User: The target is a WXG100 family type VII secretion target from Actinomycetes: MDPDELDRAAKVMRKMAVLDFHIGDDLKRGLTERAGADRIFGNSPAANNISAKWDQIITTLSRDVEDLGAKTQNMAENLERAADMYRSKEGQSADRFWRTI
The starting design is this 79-residue minibinder: MKKKKLKEFISIIKEYNKRRKILFDDTPSDDLIKIVDEFFEDIDENISTKAVEKFIDVGGEFLARALKITDLLYKIYVK

A model of the two together, with the target as the first chain:
């Protein structure tokens, strides 16, 4: 594998991880504001149940996207590490490491 | 509320979950699909659809971006 191609892919992945973190934050902020949703759902027991599920959806989505960002960043770091290994070694260790990602 | 937008939103979540399974061997969105289905089953005609439509528009846009990132990761990782 060309080390420069690995670094270019890692650079793209790091940008995507930043976007993932921004998406998670925007989801939480935008859905937490709810465009007045607290008053839209009302105060009944049924409304409270719906509001609780709404909050659960927001929290779960935000968490999932933030986790994707963290995992994307880890993949980028692994590609950068593999690129460094290829540059410093002719070793099959770098090739084996790449195949396990 | 339009069922088409709801179906698109659920479809994006399902596709996202499938790609998470391939990339990371996890399925965090299985629970989310169930919760979303329950949420939409619990909504009746007396609850404003405006907040629900905003959720679908905002959530769908940002989740589609996350799906696109998983697609690019898949192309790099799986070839």
């Amino acid at each position: 594998m060309d080390p420069d191609e690995l670094d270019r892919a890692a650079k793209v992945m790091r940008k995507m991880a930043v976007l993932d973190f921004h998406i998670g934050d925007d989801l939480k902020r935008g859905l937490t504001e709810r465009a007045g949703a607290d008053r839209i759902f009302g105060n009944s027991p049924a409304a409270n149940n719906i509001s609780a599920k709404w909050d659960q959806i927001i929290t779960t989505l935000s968490r999932d996207v933030e986790d994707l960002g963290a995992k994307t960043q880890n993949m980028a770091e692994n590609l950068e590490r593999a690129a460094d290994m290829y540059r410093s070694k002719e070793g099959q260790s770098a090739d084996r490491f790449w195949r396990t990602i | 509320m339009k069922k088409k937008k709801l179906k698109e939103f659920i479809s994006i979540i399902k596709e996202y979950n499938k790609r998470r399974k391939i990339l990371f061997d996890d399925t965090p969105s299985d629970d989310l699909i169930k919760i979303v289905d329950e949420f939409f089953e619990d909504i009746d005609e007396n609850i404003s659809t405006k907040a629900v439509e905003k959720f679908i528009d905002v959530g769908g846009e940002f989740l589609a971006r996350a799906l696109k990132i998983t697609d690019l990761l898949y192309k790099i990782y799986v070839k």
How does it sit?

Model: Its three helices lie against a mostly helical surface. Binder helix 1 and the following loop meet target D64, D67, L68 and K71. Helix 2 runs along target I50, K53, I57 and L61, and helix 3 reaches from target I40 past W54 and I23 to M13. Every structure and outcome here is a computed prediction, with no experiment behind it.

User: The first round mutates the binder from F to Y at position 24 and D to E at position 26. F24 rests on target L68, K71 and M75, while D26 forms a salt bridge with target K71, close to target D67. What's the likely effect?

Model: Likely a loss in binding. The variant has no reliable pose, so the starting design remains the parent, the best so far. An added hydroxyl or a longer acid may fit poorly around target K71, but the two can't be separated.

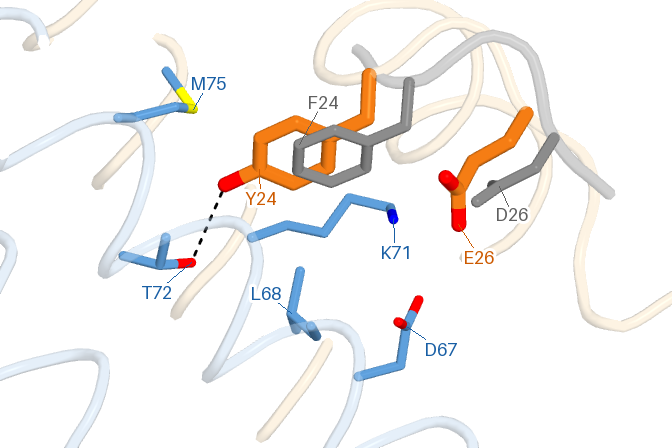
Binder positions 24 (F to Y) and 26 (D to E) near target D67, L68, K71 and M75, with old side chains gray, new ones orange and target residues blue. The close-ups each come from a single predicted structure, whose polar contacts are dashed; some don't hold up in repeat predictions, and the text doesn't count them.

User: How's binding affected by R to M at position 20 with E to M at position 38? R20 hydrogen-bonds to the backbone of target D64 and pairs with target D67, near target K71. E38 pairs with target K53.

Model: Negatively, the prediction says, and the binder's placement becomes uncertain. Methionine can form neither salt bridge, a plausible cause. The parent stays.

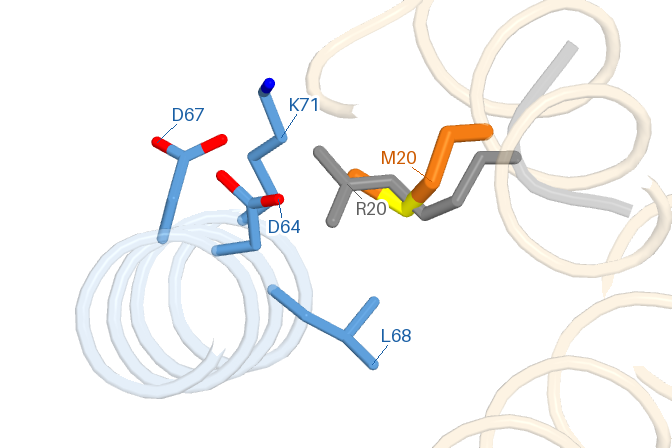
R to M at position 20, beside target D64, D67, L68 and K71.

User: L32, in helix 2, nestles against target I57, T60 and L61. Up, down, or flat: binding after L to W at position 32?

Model: Down, as modelled, with no dependable pose. Tryptophan is probably too bulky for the space leucine fills, and it isn't kept.

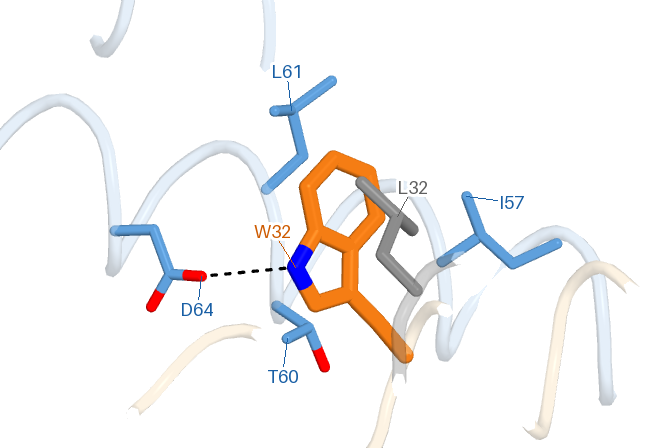
L to W at position 32, with target I57, T60, L61 and D64.

User: In helix 3, F62 touches target I23, D26 and L27, and R65 touches target I23. Can a variant with F to Q at position 62 and R to L at position 65 out-bind the parent?

Model: No, it's a predicted tie, so the parent stands. Q62 still meets target I23 and L27, and L65 meets I23. This patch apparently doesn't require an aromatic ring.

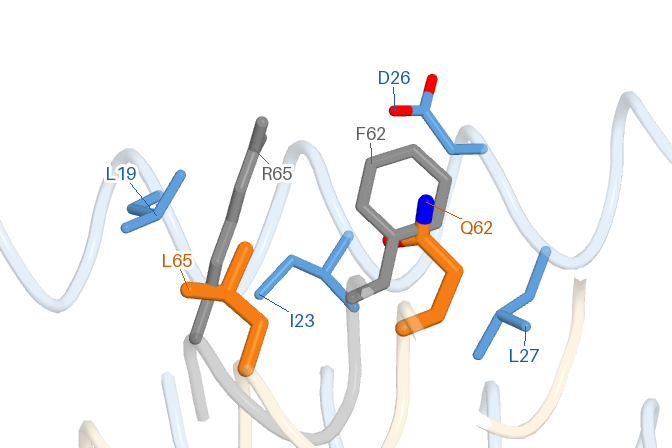
F to Q at position 62 and R to L at position 65, facing target L19, I23, D26 and L27.

User: Y77, near the binder's end, leans on target M75. What's the likely effect of Y to F at position 77?

Model: Likely no real change. F77 has no lasting target contact, while binder A51 picks up target F41. The M75 contact may contribute little, and the parent keeps its tyrosine.

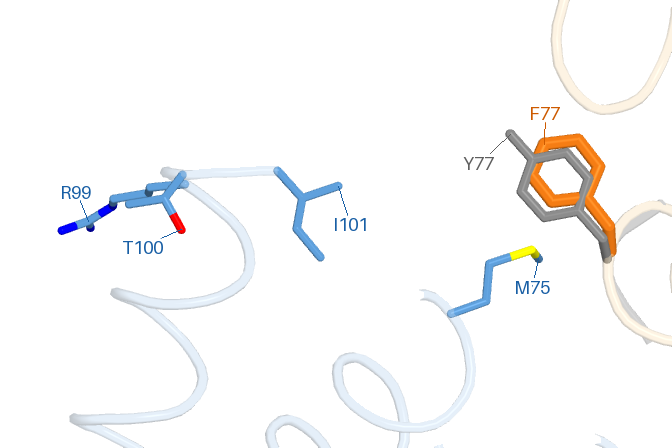
Y to F at position 77, with target M75, R99, T100 and I101.

User: How's binding affected by P to N at position 28 with E to T at position 38? P28 sits in a loop against target D64, and E38 makes the bridge to target K53.

Model: It's predicted to suffer, and no trustworthy pose emerges. Losing proline may loosen the loop, and threonine can't replace the charge, so either could matter. Both are dropped.

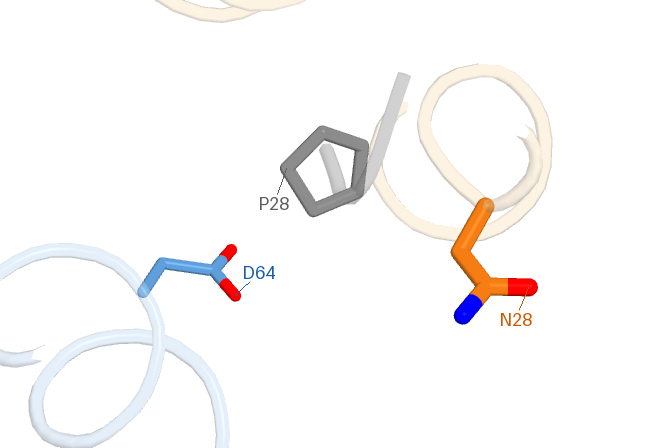
P to N at position 28, overlaid on the parent's pose beside target D64.

User: In helix 3, I69 contacts target M16, and L73 contacts target M13, T72 and M75. Up, down, or flat after I to V at position 69 and L to Y at position 73?

Model: Predicted binding is down, with the pose unresolved, so the parent holds. Tyrosine may crowd this methionine-rich patch, or valine may underfill it.

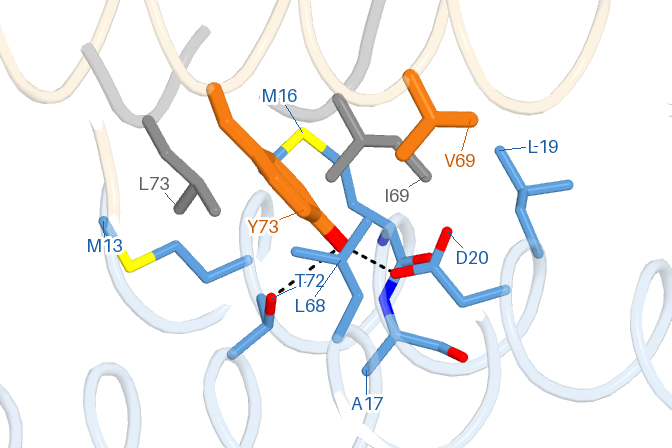
I to V at position 69 and L to Y at position 73, near target M13, M16, L68 and T72.

User: Also in helix 3, F55 lies against target L31 and W54, while V58 has no consistent partner on the target. Can F to S at position 55 with V to K at position 58 out-bind the parent?

Model: Yes, it's predicted to, and this becomes the parent. S55 retains only target W54, and K58 has no stable contact either. Elsewhere, binder R20 gains packing with target L68, binder D42 with target K53, and binder I47 with target A46. Removing the ring may let the binder settle differently, though neither mutation can take sole credit.

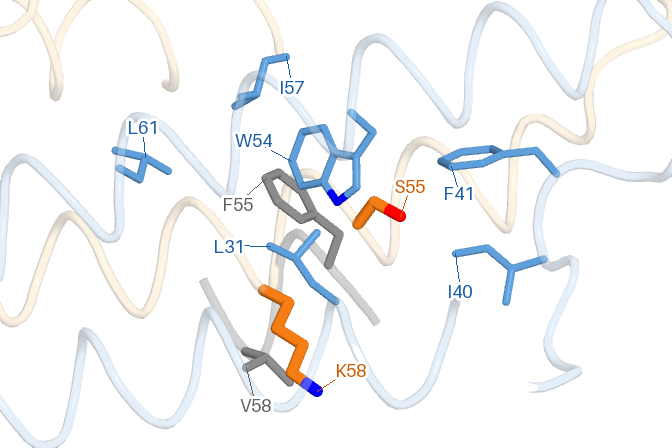
F to S at position 55 and V to K at position 58, near target L31, F41 and W54.

User: What's the likely effect of P to L at position 28 with L to V at position 73? P28 touches target D64, and L73 now touches target M13 and T72.

Model: Likely little change in binding, so neither is kept. L28 still meets target D64, and V73 meets target M16, T72 and M75, while other contacts come and go. Both sites seem to accept another aliphatic side chain, and proline isn't indispensable.

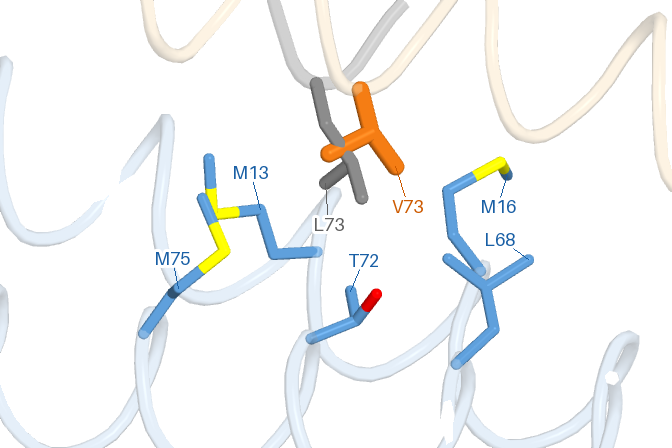
L to V at position 73, among target M13, M16, T72 and M75.

User: How's binding affected by R to L at position 20 with L to Q at position 73? R20 engages target D64, D67 and L68, and L73 rests on target M13 and T72.

Model: Very negatively, by prediction, with no credible pose. Leucine can't reproduce arginine's polar bonds, and glutamine brings an amide to a greasy patch. Either may be responsible, and the parent stays.

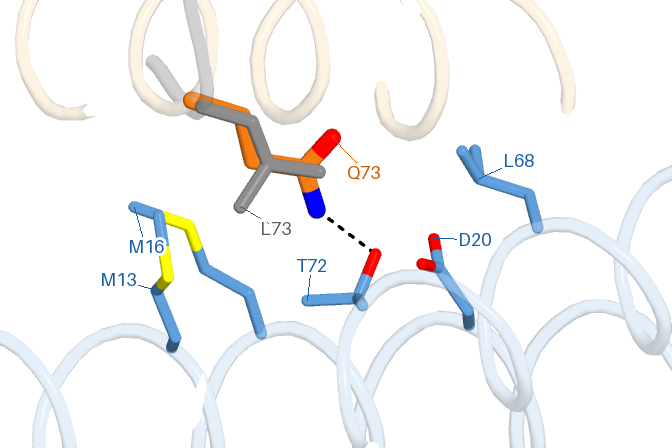
L to Q at position 73, near target M13, M16, L68 and T72.

User: L32 contacts target I57, T60 and L61, and loop residue I47 contacts target A46, A47 and I50. Up, down, or flat after L to V at position 32 and I to Y at position 47?

Model: Flat in the prediction, leaving the parent in place. V32 keeps target I57 and T60, Y47 keeps target I50, and binder S55 gains a hydrogen bond to target R34. Position 32 seems to tolerate shrinking better than enlarging.

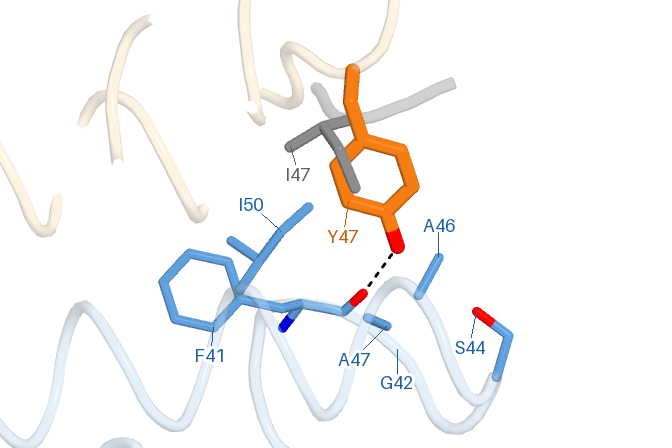
I to Y at position 47, beside target F41, A46, A47 and I50.

User: L72 only grazes target M16. Can L to E at position 72 out-bind the parent?

Model: No, the model has them level, so L72 stays. E72 lies against target M16, while binder L32 loses target L61. This position is probably exposed enough to carry a charge.

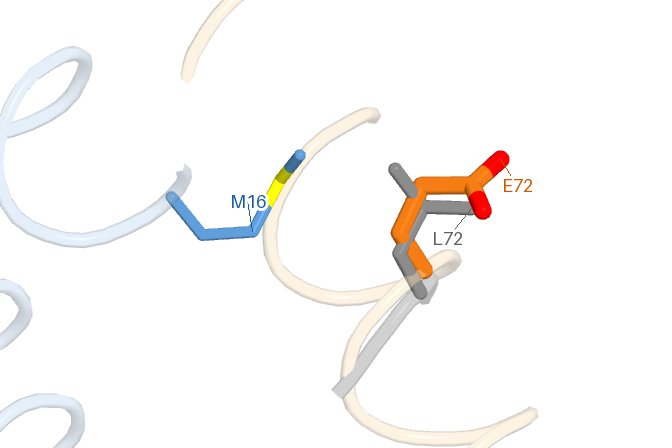
L to E at position 72, next to target M16.

User: Two loop residues: S29 hydrogen-bonds to target D64, and I43 just brushes target I50. What's the likely effect of S to Y at position 29 with I to L at position 43?

Model: Likely a loss in binding, so both are discarded. Y29 keeps the hydrogen bond and adds packing on target T60 and D64, and L43 meets target I50. However, binder Y16 loses its bond to the target D64 backbone, binder R20 loses target L68, and binder D26 loses its bridge to target K71. The local gains may come at the cost of displacing that network.

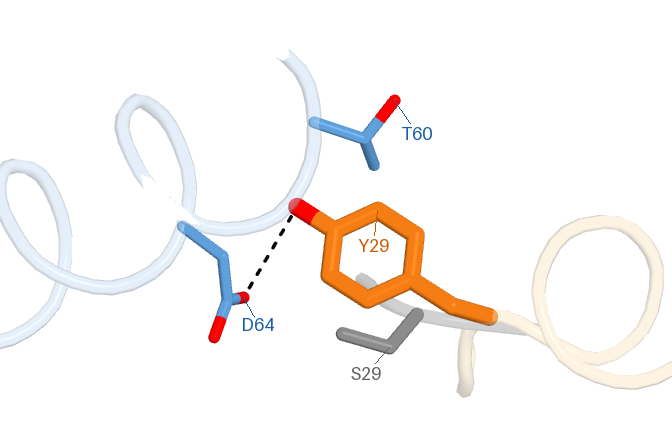
S to Y at position 29, beside target T60 and D64.

User: How's binding affected by F to D at position 62? The ring covers target I23, D26 and L27.

Model: Positively, as computed, making this the new parent. D62 touches target D26 and L27 and hydrogen-bonds to the L27 backbone. Binder F9 also gains target L61, binder S55 target F41, and binder A66 target V65. A shorter side chain may let helix 3 sit closer, apparently outweighing the repulsion from target D26.

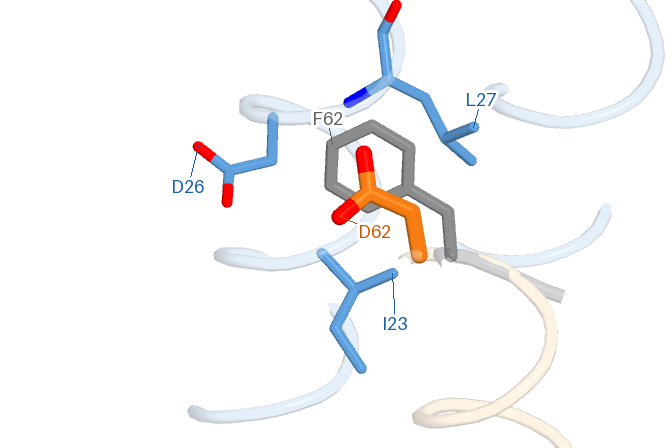
F to D at position 62, with target I23, D26 and L27.

User: I35, in helix 2, rests on target Q56 and I57. Up, down, or flat after I to L at position 35?

Model: Flat, as predicted. L35 touches the same pair, suggesting that branching matters little here. The parent is unchanged.

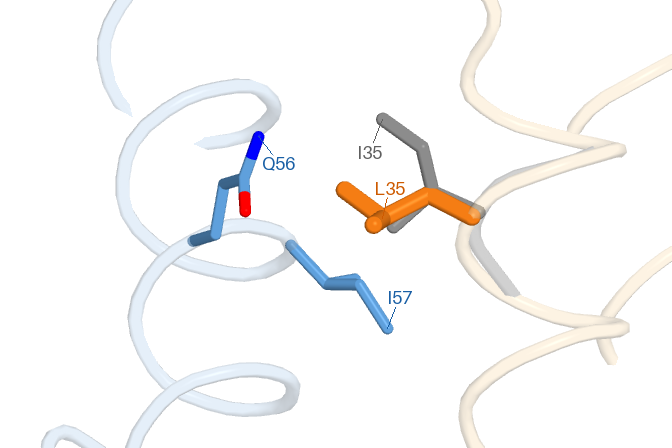
I to L at position 35, against target Q56 and I57.

User: Can R to A at position 20 with I to L at position 47 out-bind the parent? R20 still engages target D64, D67 and L68, and I47 touches target A46, A47 and I50.

Model: No, it's predicted to fall far short, without a believable pose, and is dropped. I suspect the missing arginine: position 47 accepted tyrosine earlier, whereas every variant lacking R20 fares worse. Still, R20 is never mutated alone.

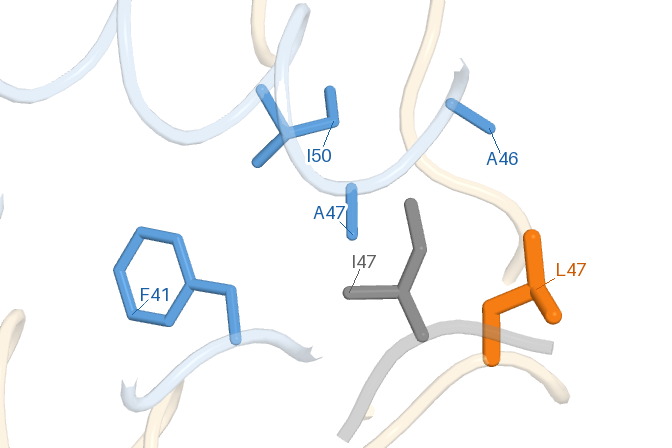
I to L at position 47, overlaid on the parent's pose near target F41, A46, A47 and I50.

User: G59 scarcely reaches target L27, while R65 touches target I23 and now pairs with target D26. What's the likely effect of G to A at position 59 with R to K at position 65?

Model: Likely a gain in binding, and both enter the parent. A59 meets target W54, while K65 keeps target I23 but lacks the salt bridge. Alanine may fill a small gap and steady the helix, though its share isn't isolated.

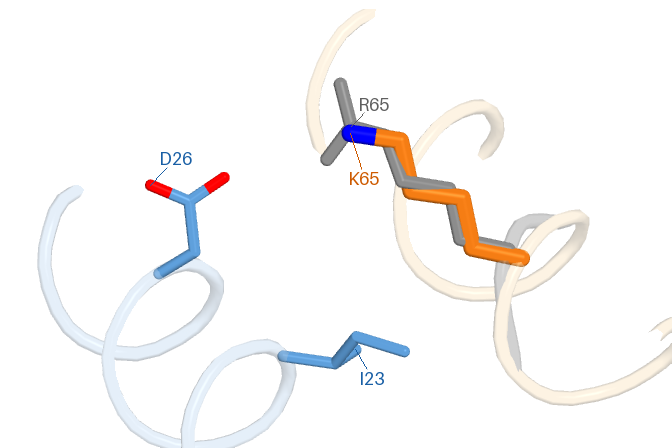
R to K at position 65, beside target I23 and D26.

User: Loop residue T27 makes no regular target contact. How's binding affected by T to P at position 27?

Model: It isn't, really, in the prediction. P27 makes none either, so the site is probably peripheral. Binder D42 gains target I50, binder S29 loses its bond to target D64, and the parent stays.

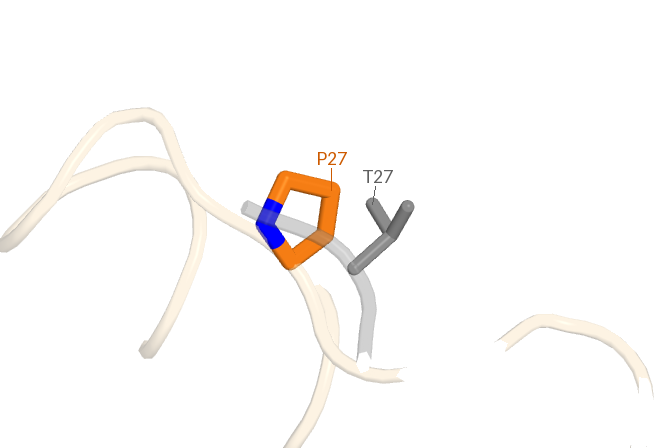
T to P at position 27, with no target residue near enough to draw.

User: Which design comes out best overall?

Model: The current parent: MKKKKLKEFISIIKEYNKRRKILFDDTPSDDLIKIVDEFFEDIDENISTKAVEKSIDKAGEDLAKALKITDLLYKIYVK
It carries S55, K58, A59, D62 and K65, all in helix 3, and is predicted to bind far better than the start, with a confidently modelled interface. Here binder K58 also hydrogen-bonds to the backbone of target D26.

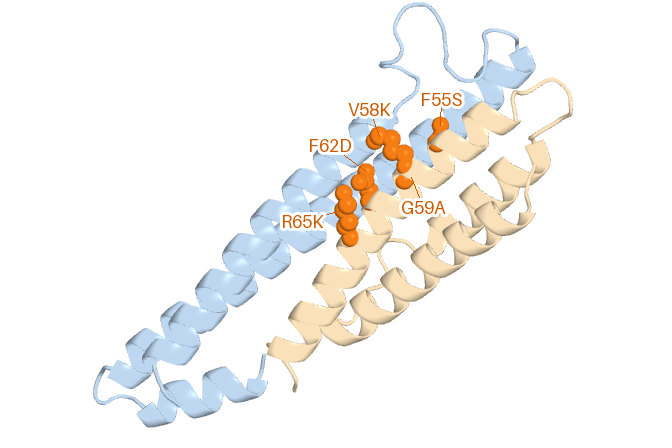
The whole final complex, with the target pale blue, the binder pale orange and side chains that differ from the start as orange spheres.

User: What does this target want from a binder?

Model: The predictions favor a polar anchor, with binder R20 against target D64 and D67, supported by binder Y16 and S29 at D64. Binder acids at 26 and 38 meet target K71 and K53.

They also favor fitted hydrophobic packing: a modest aliphatic residue at binder 32 against target I57, and aliphatic residues at 69 and 73 against target M13 and M16. Binder F24 covers target L68 and M75, and binder F39 covers target I50, W54 and I57, though F39 is never varied.

Where helix 3 faces target L27, F41 and W54, the favored set is small: serine at 55, alanine at 59 and aspartate at 62, with only the last isolated. Avoid tryptophan at 32 and, on the evidence of paired mutations, losing R20 or E38, tyrosine at 29, and tyrosine or glutamine at 73.